# Reading an antibody interface on the LRP11 PKD domain

The target was the PKD domain of mouse low-density lipoprotein receptor-related protein 11 (LRP11). The site was a patch of beta strands and adjoining loops, and the binder was an antibody Fv.

Target sequence: PVSKAGKDVVLHLPTDGVVLDGRESSDDHAIVLYEWTLQQGDPSSVDMKVPQPGTLRLSRLKEGAYIFQLTVTDSVGQRSSDNVSVTVLPRPYST

Starting Fv: VH: QVQLVQSGAEVKKPGASVKVSCKAFGYTFTEYLNHWVRQAPGQGLEWVGWIELYDGIINYAQKFQGRVTMTRDTSISTAYMELSRLRSDDTAVYYCARRDYTIPGMDIWGQGTMVTVSS VL: DIQMTQSPSSVSASVGDRVTIACRASESIERSLNWYQQRPGKAPQLLIYAANRLESGVPSRFSGSGSGTDFTLTINSLQPEDFATYYCQQYIGLSPTFGGGTKLEIK

Predicted starting complex, target first:
Amino acid sequence: PVSKAGKDVVLHLPTDGVVLDGRESSDDHAIVLYEWTLQQGDPSSVDMKVPQPGTLRLSRLKEGAYIFQLTVTDSVGQRSSDNVSVTVLPRPYST
Amino acid sequence: QVQLVQSGAEVKKPGASVKVSCKAFGYTFTEYLNHWVRQAPGQGLEWVGWIELYDGIINYAQKFQGRVTMTRDTSISTAYMELSRLRSDDTAVYYCARRDYTIPGMDIWGQGTMVTVSS
Amino acid sequence: DIQMTQSPSSVSASVGDRVTIACRASESIERSLNWYQQRPGKAPQLLIYAANRLESGVPSRFSGSGSGTDFTLTINSLQPEDFATYYCQQYIGLSPTFGGGTKLEIK
């Protein structure tokens, strides 16, 4: 399988949510399991929901940097992982 | 509040089938995997299989392949496990448990359903 | 299937003791290991996931470590409510498997 977690995301507060879409992941044996894990960032500073397999809804993100990993597993048990970063910046202002 | 409630205890004869239900409360049923795990009296935990609740994809332990069927009814947030051709060593407590796609453990377990197979 | 071997099968300890339970996988599972606590007559409860991450609400006296094939669960300052059986469980693929369990008896 080939995991595709999507493109890196940059958000500016007050925008604090995004949906990551890993459904472009591919394999010769069909993907039967999608798993999302937080690799870097404070787990208490984000809400994570999976509304359907292969997607990840993030909400209530705080300023900072996060790395999420999508691991996909096919019907014969082969696995692949891909990372995506989500960077949340404060609202820009004039100096 | 977040819980899984299983059907009541069953007593069966060898060769029969049993169907255990597992109803979810307090969360969106289709956002999780549902696992089934059994425990014979005085013994450890044994994984039976899982069902992906959004699409219905199943994966069974090899030991149970051909005897177990896992289904769900999303309209009533209920998962089912049916085990056929029962024998005495199938006597166990059968648990359902949910697994989050983001926290890779079984974080909510049902209360268990005792299935007794005796002649 | 990946075999999970726990040791010891049982241990007796006193309140306040430090207890360490081992779990070994038959092949590398990276950090894909969970620990469960099962009190007598109750369903199992998730304690630790990803080898060393505490589940919400789990006391800080519990800790996990290890990667690859060798893993440990440590309970610092044992409490009476910690009397239970503990299971490790791998999840590195489609078919999770459990260790045989370790029964912790409190004197």

All structures here were modeled, and every binding outcome was predicted from them rather than measured. Antibody residues carry H: or L: for the heavy or light chain, and target residues have no prefix. Numbering runs sequentially along each chain.

In the starting model, H:Tyr101 lay against Leu33 and Val50 and formed a backbone hydrogen bond with Trp36, while H:Arg99 made a salt bridge with Glu35. Each mutant was built on the best design so far, called the working design, and compared with it.

## The heavy-chain loops

The first mutant was H:L33W + H:D55M + H:T102Y. H:Leu33 had rested on the target's Leu33, H:Asp55 had grazed Pro53, and H:Thr102 had sat against Met48. Computed binding went down sharply, and the antibody could not be placed with confidence. The new aromatic rings may have been too bulky, but no single mutation could be blamed.

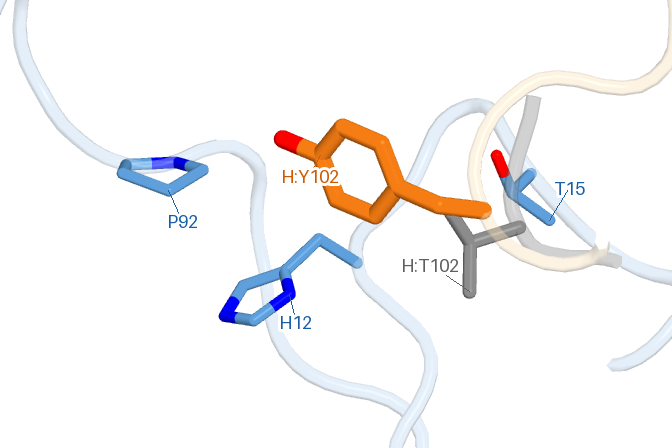
H:T102Y with target His12, Thr15 and Pro92, the old binder laid onto the new pose; in close-ups the old side chain is gray, the new one orange and target residues blue. Only one of the repeated predictions is pictured each time, with dashes for its possible hydrogen bonds; the discussion ignores those that don't recur across predictions.

Next came H:E52N + H:D55N + H:Y101F, which neutralized two acids at the edge of Pro53 and took the hydroxyl off the ring touching Leu33 and Val50. The prediction was about level, so the starting design stayed. H:Phe101 kept the tyrosine's contacts, suggesting that the hydroxyl was dispensable. Elsewhere, H:Tyr54 gained a hydrogen bond to Gln52 and L:Ile92 lost its bond to Arg79.

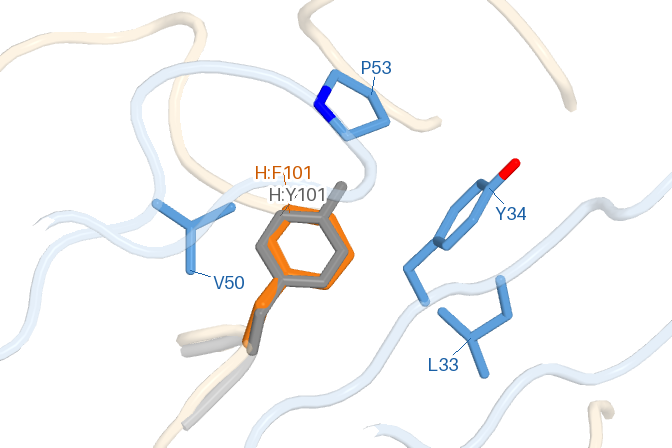
H:Y101F beside target Leu33, Tyr34, Val50 and Pro53.

In H:E31Y + H:W50L + H:D55M, the replaced glutamate had lain along Val50 and Pro51, while the tryptophan and aspartate had only brushed Val32 and Pro53, respectively. This mutant came out far behind in the prediction. Its placement was too uncertain for contacts to explain why. It shared H:D55M with the first mutant, but that mutation was never tested alone.

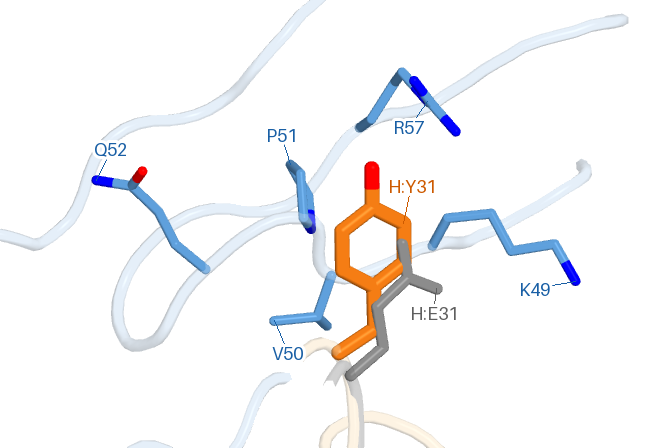
H:E31Y with target Lys49, Val50, Pro51, Gln52 and Arg57.

## Both chains around Glu35 and the rim

H:Y101F + L:S32R + L:I92L revisited the ring on Leu33 and Val50 and altered the light chain, where L:Ser32 had no stable contact and the backbone of L:Ile92 bonded to Arg79. Computed binding went up slightly, and this became the working design. L:Arg32 formed a salt bridge with Glu35 and a hydrogen bond to Thr71. H:Phe101 held its place, and L:Leu92 leaned on Arg79 without the hydrogen bond. Arginine's reach and positive charge plausibly suited the acidic Glu35, though its effect was not isolated.

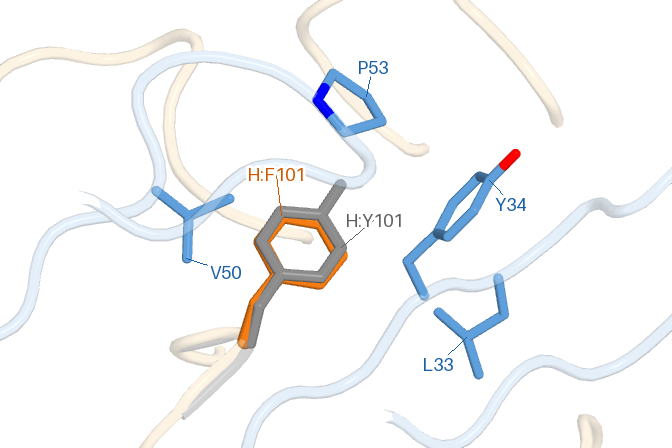
H:Y101F among target Leu33, Tyr34, Val50 and Pro53.

Of the residues replaced in H:D55N + L:I29V + L:P96T, only H:Asp55 had reached the target, skimming Pro53. The mutant came out slightly ahead in the prediction and was carried forward. The new side chains added no contacts, although L:Leu94 settled against Ser75. A small adjustment of the loops may have been responsible.

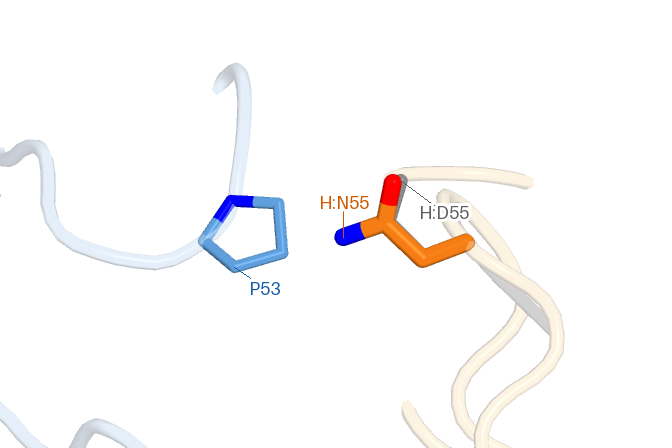
H:D55N next to target Pro53.

H:G56A + H:P104L + L:Y91S changed a glycine with no steady contact and two residues that scarcely met Glu35. Computed binding went up clearly, and all three mutations were kept. H:Leu104 now covered Glu35 and Thr37, while the unchanged L:Arg53 bonded to the Leu38 backbone and lay against Pro43. A close approach between the like charges of L:Arg32 and Arg79 disappeared, as did the Ser75 contact. Leucine may have filled space that proline could not reach, with the smaller serine making room.

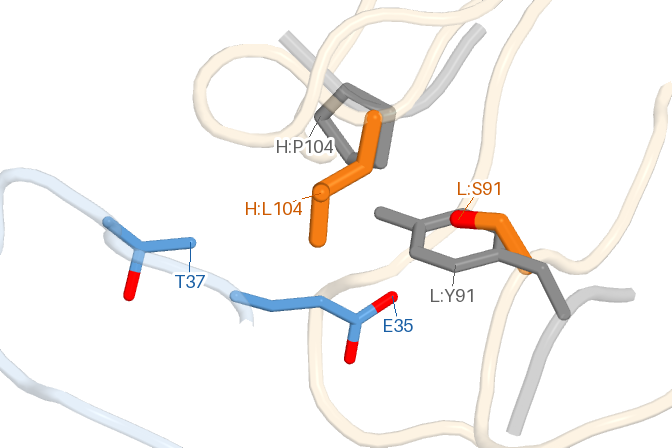
H:P104L and L:Y91S with target Glu35 and Thr37.

## Across the strand face

H:F101S + L:R32Y + L:L92E replaced the ring on Leu33 and Val50, the arginine holding Glu35 and Thr71, and the leucine on Arg79. The mutant came out behind in the prediction and was dropped. All three new residues made only glancing contact, and the Trp36 backbone bond was gone. Lost packing and lost charge pairing probably both mattered. L:Glu92 formed no salt bridge with Arg79, a reminder that nearby opposite charges need not pair.

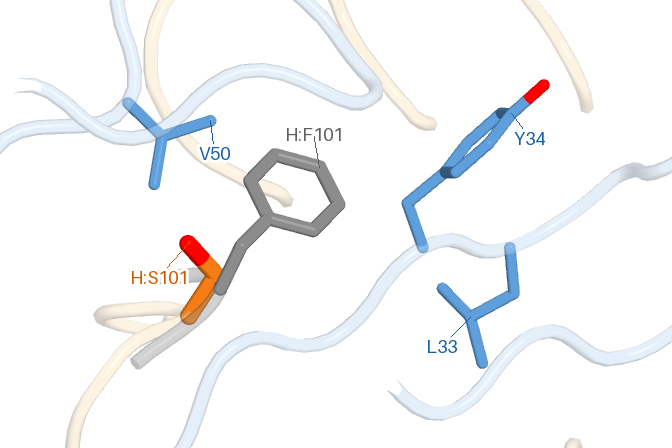
H:F101S facing target Leu33, Tyr34 and Val50.

With H:E52N + L:R31K + L:E55Q, the only contact involved was a faint one between H:Glu52 and Pro53. Computed binding hardly moved, and the working design stayed. The new residues remained peripheral, which likely explained the indifference, while H:Trp50 took over from H:Leu33 against the target's Leu33.

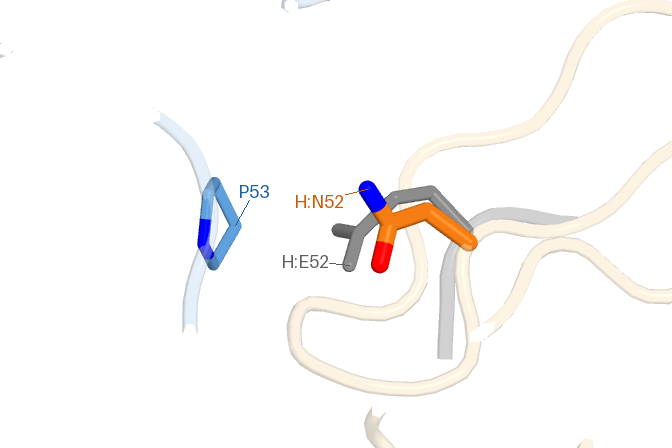
H:E52N near target Pro53.

H:L104R + L:R32H + L:L94Y exchanged the leucine over Glu35 and Thr37, the arginine on Glu35 and Thr71, and the leucine touching Leu33, Thr73 and Gly77. Computed binding went down steeply. H:Arg104 picked up the bonds to Glu35 and Thr71, L:His32 lost touch with the target, and L:Tyr94 lay on Val32, Thr73 and Gly77. The hydrogen bonds to the Trp36 and Leu38 backbones both vanished. Supplying the same salt bridge from another position apparently could not offset a disturbed fit.

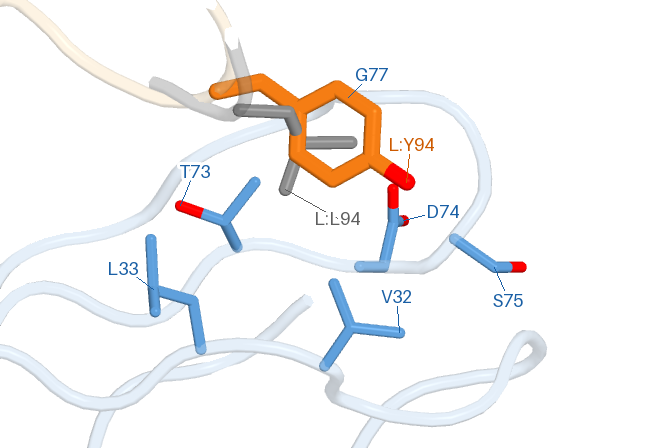
L:L94Y with target Val32, Leu33, Thr73, Asp74, Ser75 and Gly77.

H:E52N + H:R99G + L:R31K repeated two peripheral mutations and removed the heavy-chain arginine that had bridged to Glu35. It came out slightly ahead in the prediction and became the working design. H:Gly99 made no lasting contact, and H:Leu33 and L:Leu94 each lost some packing, so the contacts did not explain the gain. The other two mutations had appeared in a neutral mutant, which pointed tentatively to H:R99G. With L:Arg32 already on Glu35, another arginine may have been redundant or crowded.

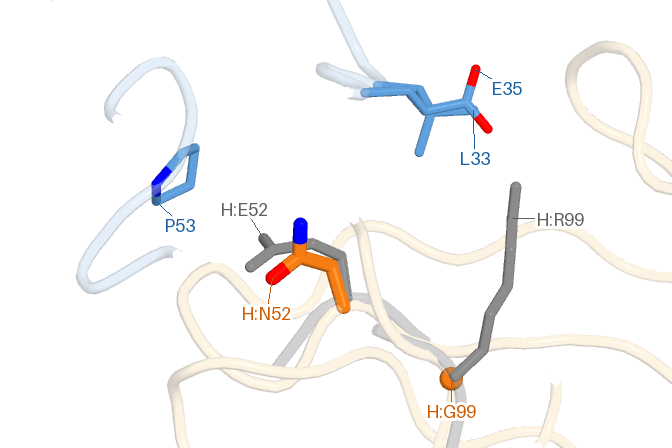
H:R99G and H:E52N with target Leu33, Glu35 and Pro53.

## The Val50 patch and the flanks

In H:E31F + L:R32D + L:L92Q, the outgoing residues had touched Val50 and Pro51, Glu35 and Thr71, and Arg79, in that order. The prediction put this mutant far behind, with no reliable binding geometry. An aspartate facing Glu35 would be expected to repel it, though the other mutations could also have contributed.

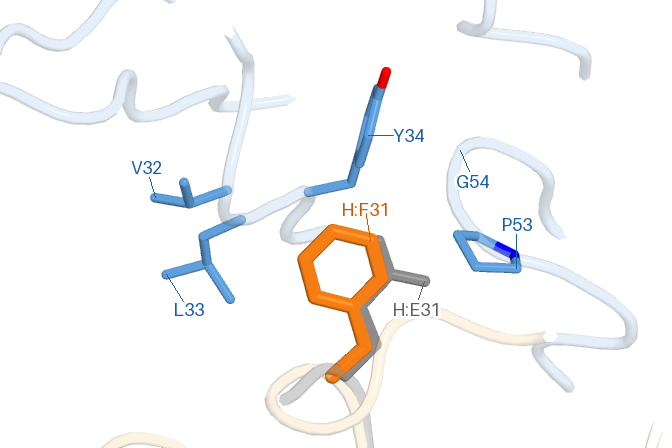
H:E31F, the old binder laid onto the new pose, with target Val32, Leu33, Tyr34, Pro53 and Gly54.

H:E31Y + H:F101P + H:T102I reworked the residues covering Pro51, Val50, Leu33 and Met48. Computed binding went down. H:Tyr31 added contact with Lys49 and a hydrogen bond to Arg57, and H:Ile102 reached Val50 as well as Met48. However, H:Pro101 lost Leu33 and the Trp36 bond, and the light chain's bonds to Thr71 and Leu38 broke. Proline has no backbone NH and restricts loop shape, so it may have cost more than the added contacts returned.

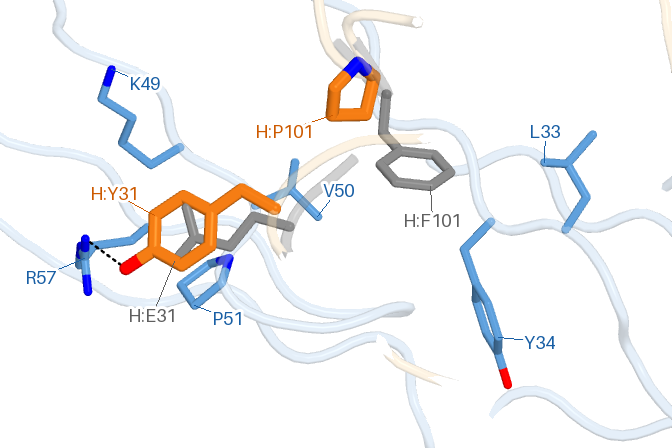
H:E31Y and H:F101P with target Leu33, Tyr34, Lys49, Val50, Pro51 and Arg57.

H:I57N + H:T102V + L:R53Q involved the isoleucine on Val32, the threonine on Met48 and the arginine on Leu38 and Pro43. This combination came out well behind in the prediction, a large loss. H:Val102 still met Met48, but H:Asn57 left Val32, and L:Gln53 kept only a trace of contact with Pro43. The likelier causes were on the flanks, where asparagine was a poor partner for valine and glutamine lacked arginine's reach.

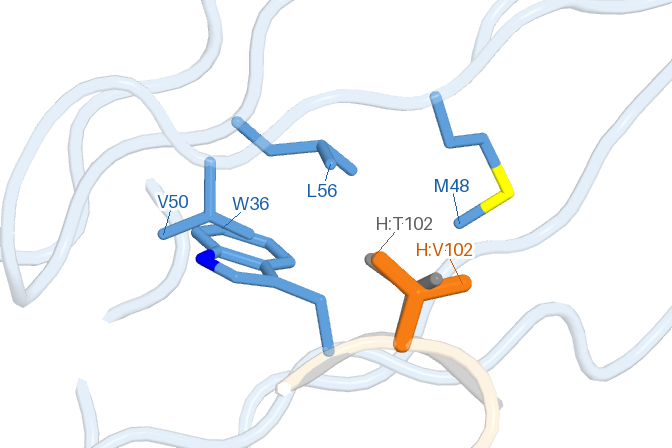
H:T102V beside target Trp36, Met48, Val50 and Leu56.

H:E31W + H:F101V + L:R32K replaced the glutamate along Val50 and Pro51, the ring on Leu33 and Val50, and the arginine at Glu35 and Thr71. Computed binding went down by a wide margin, and no trustworthy pose emerged. Keeping a positive charge was not enough in this combination, perhaps because tryptophan was too large or valine too small.

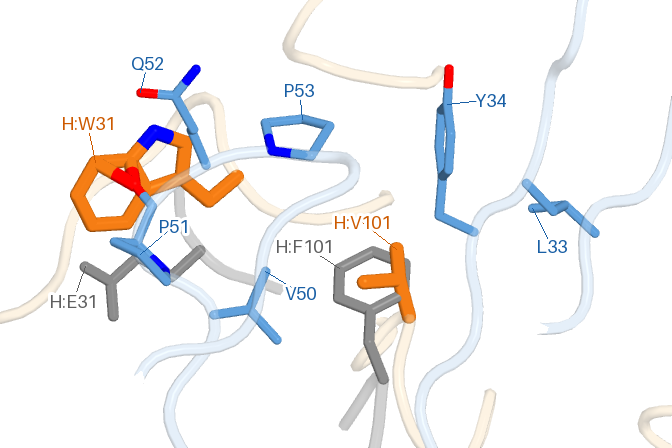
H:E31W and H:F101V with target Leu33, Tyr34, Val50, Pro51, Gln52 and Pro53.

H:N55D + L:N52S + L:T96S restored the aspartate at the fringe of Pro53 and changed two residues with no steady contact. The prediction was essentially a tie, and the mutations were not kept. H:Trp50 gained contact with Leu33, but the mutated positions stayed marginal, suggesting that they tolerated small polar swaps.

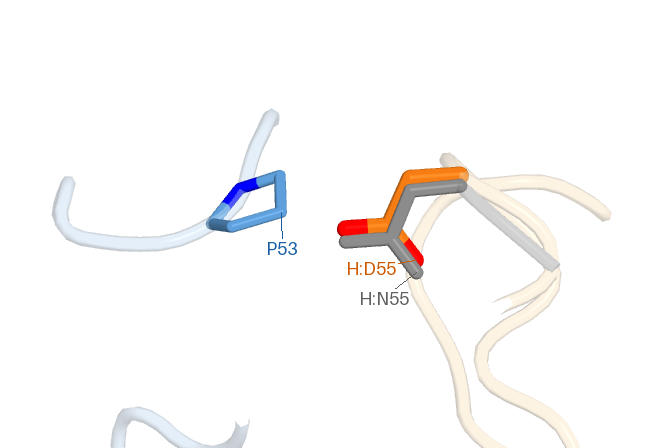
H:N55D alongside target Pro53.

## The whole interface

The best design was the working design established by H:E52N + H:R99G + L:R31K, and it came out far ahead of the start in the prediction, with a confidently modeled interface. Its heavy chain carried H:E52N + H:D55N + H:G56A + H:R99G + H:Y101F + H:P104L, and its light chain L:I29V + L:R31K + L:S32R + L:Y91S + L:I92L + L:P96T.

Final Fv: VH: QVQLVQSGAEVKKPGASVKVSCKAFGYTFTEYLNHWVRQAPGQGLEWVGWINLYNAIINYAQKFQGRVTMTRDTSISTAYMELSRLRSDDTAVYYCARGDFTILGMDIWGQGTMVTVSS VL: DIQMTQSPSSVSASVGDRVTIACRASESVEKRLNWYQQRPGKAPQLLIYAANRLESGVPSRFSGSGSGTDFTLTINSLQPEDFATYYCQQSLGLSTTFGGGTKLEIK

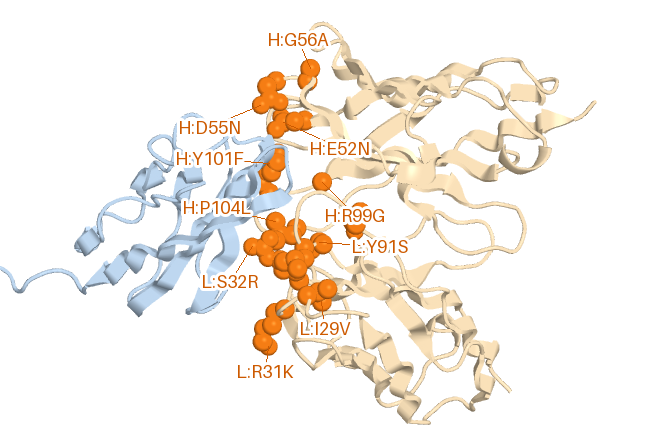
The final complex, with the target pale blue, the binder pale orange and side chains that differ from the start as orange spheres.

At the center, the predictions favored an aromatic ring at H:101 over Leu33 and Val50, with its backbone bonded to Trp36. They also favored leucine at H:104 over Glu35 and Thr37, and arginine at L:32 pairing with Glu35 and Thr71. With those present, the arginine at H:99 was dispensable.

Around that center, the favored design had the long L:Arg53 reaching the Leu38 backbone, and nonpolar side chains at H:57 on Val32, L:92 on Arg79, and L:94 on Val32, Leu33 and Thr73. It retained H:Glu31 on Val50 and Pro51, H:Tyr54 on Gln52 and Pro53, and H:Thr102 on Met48.

The predictions disfavored every combination that put an aromatic residue at H:31, removed the ring at H:101, or replaced L:Arg32, H:Thr102, H:Ile57 or L:Arg53. Because those mutations came in groups, each is a caution rather than a proven cause. Mild swaps at the rim were tolerated, while mutants that gave up the hydrogen bonds to the target's backbone came out behind in the prediction even when they added other contacts.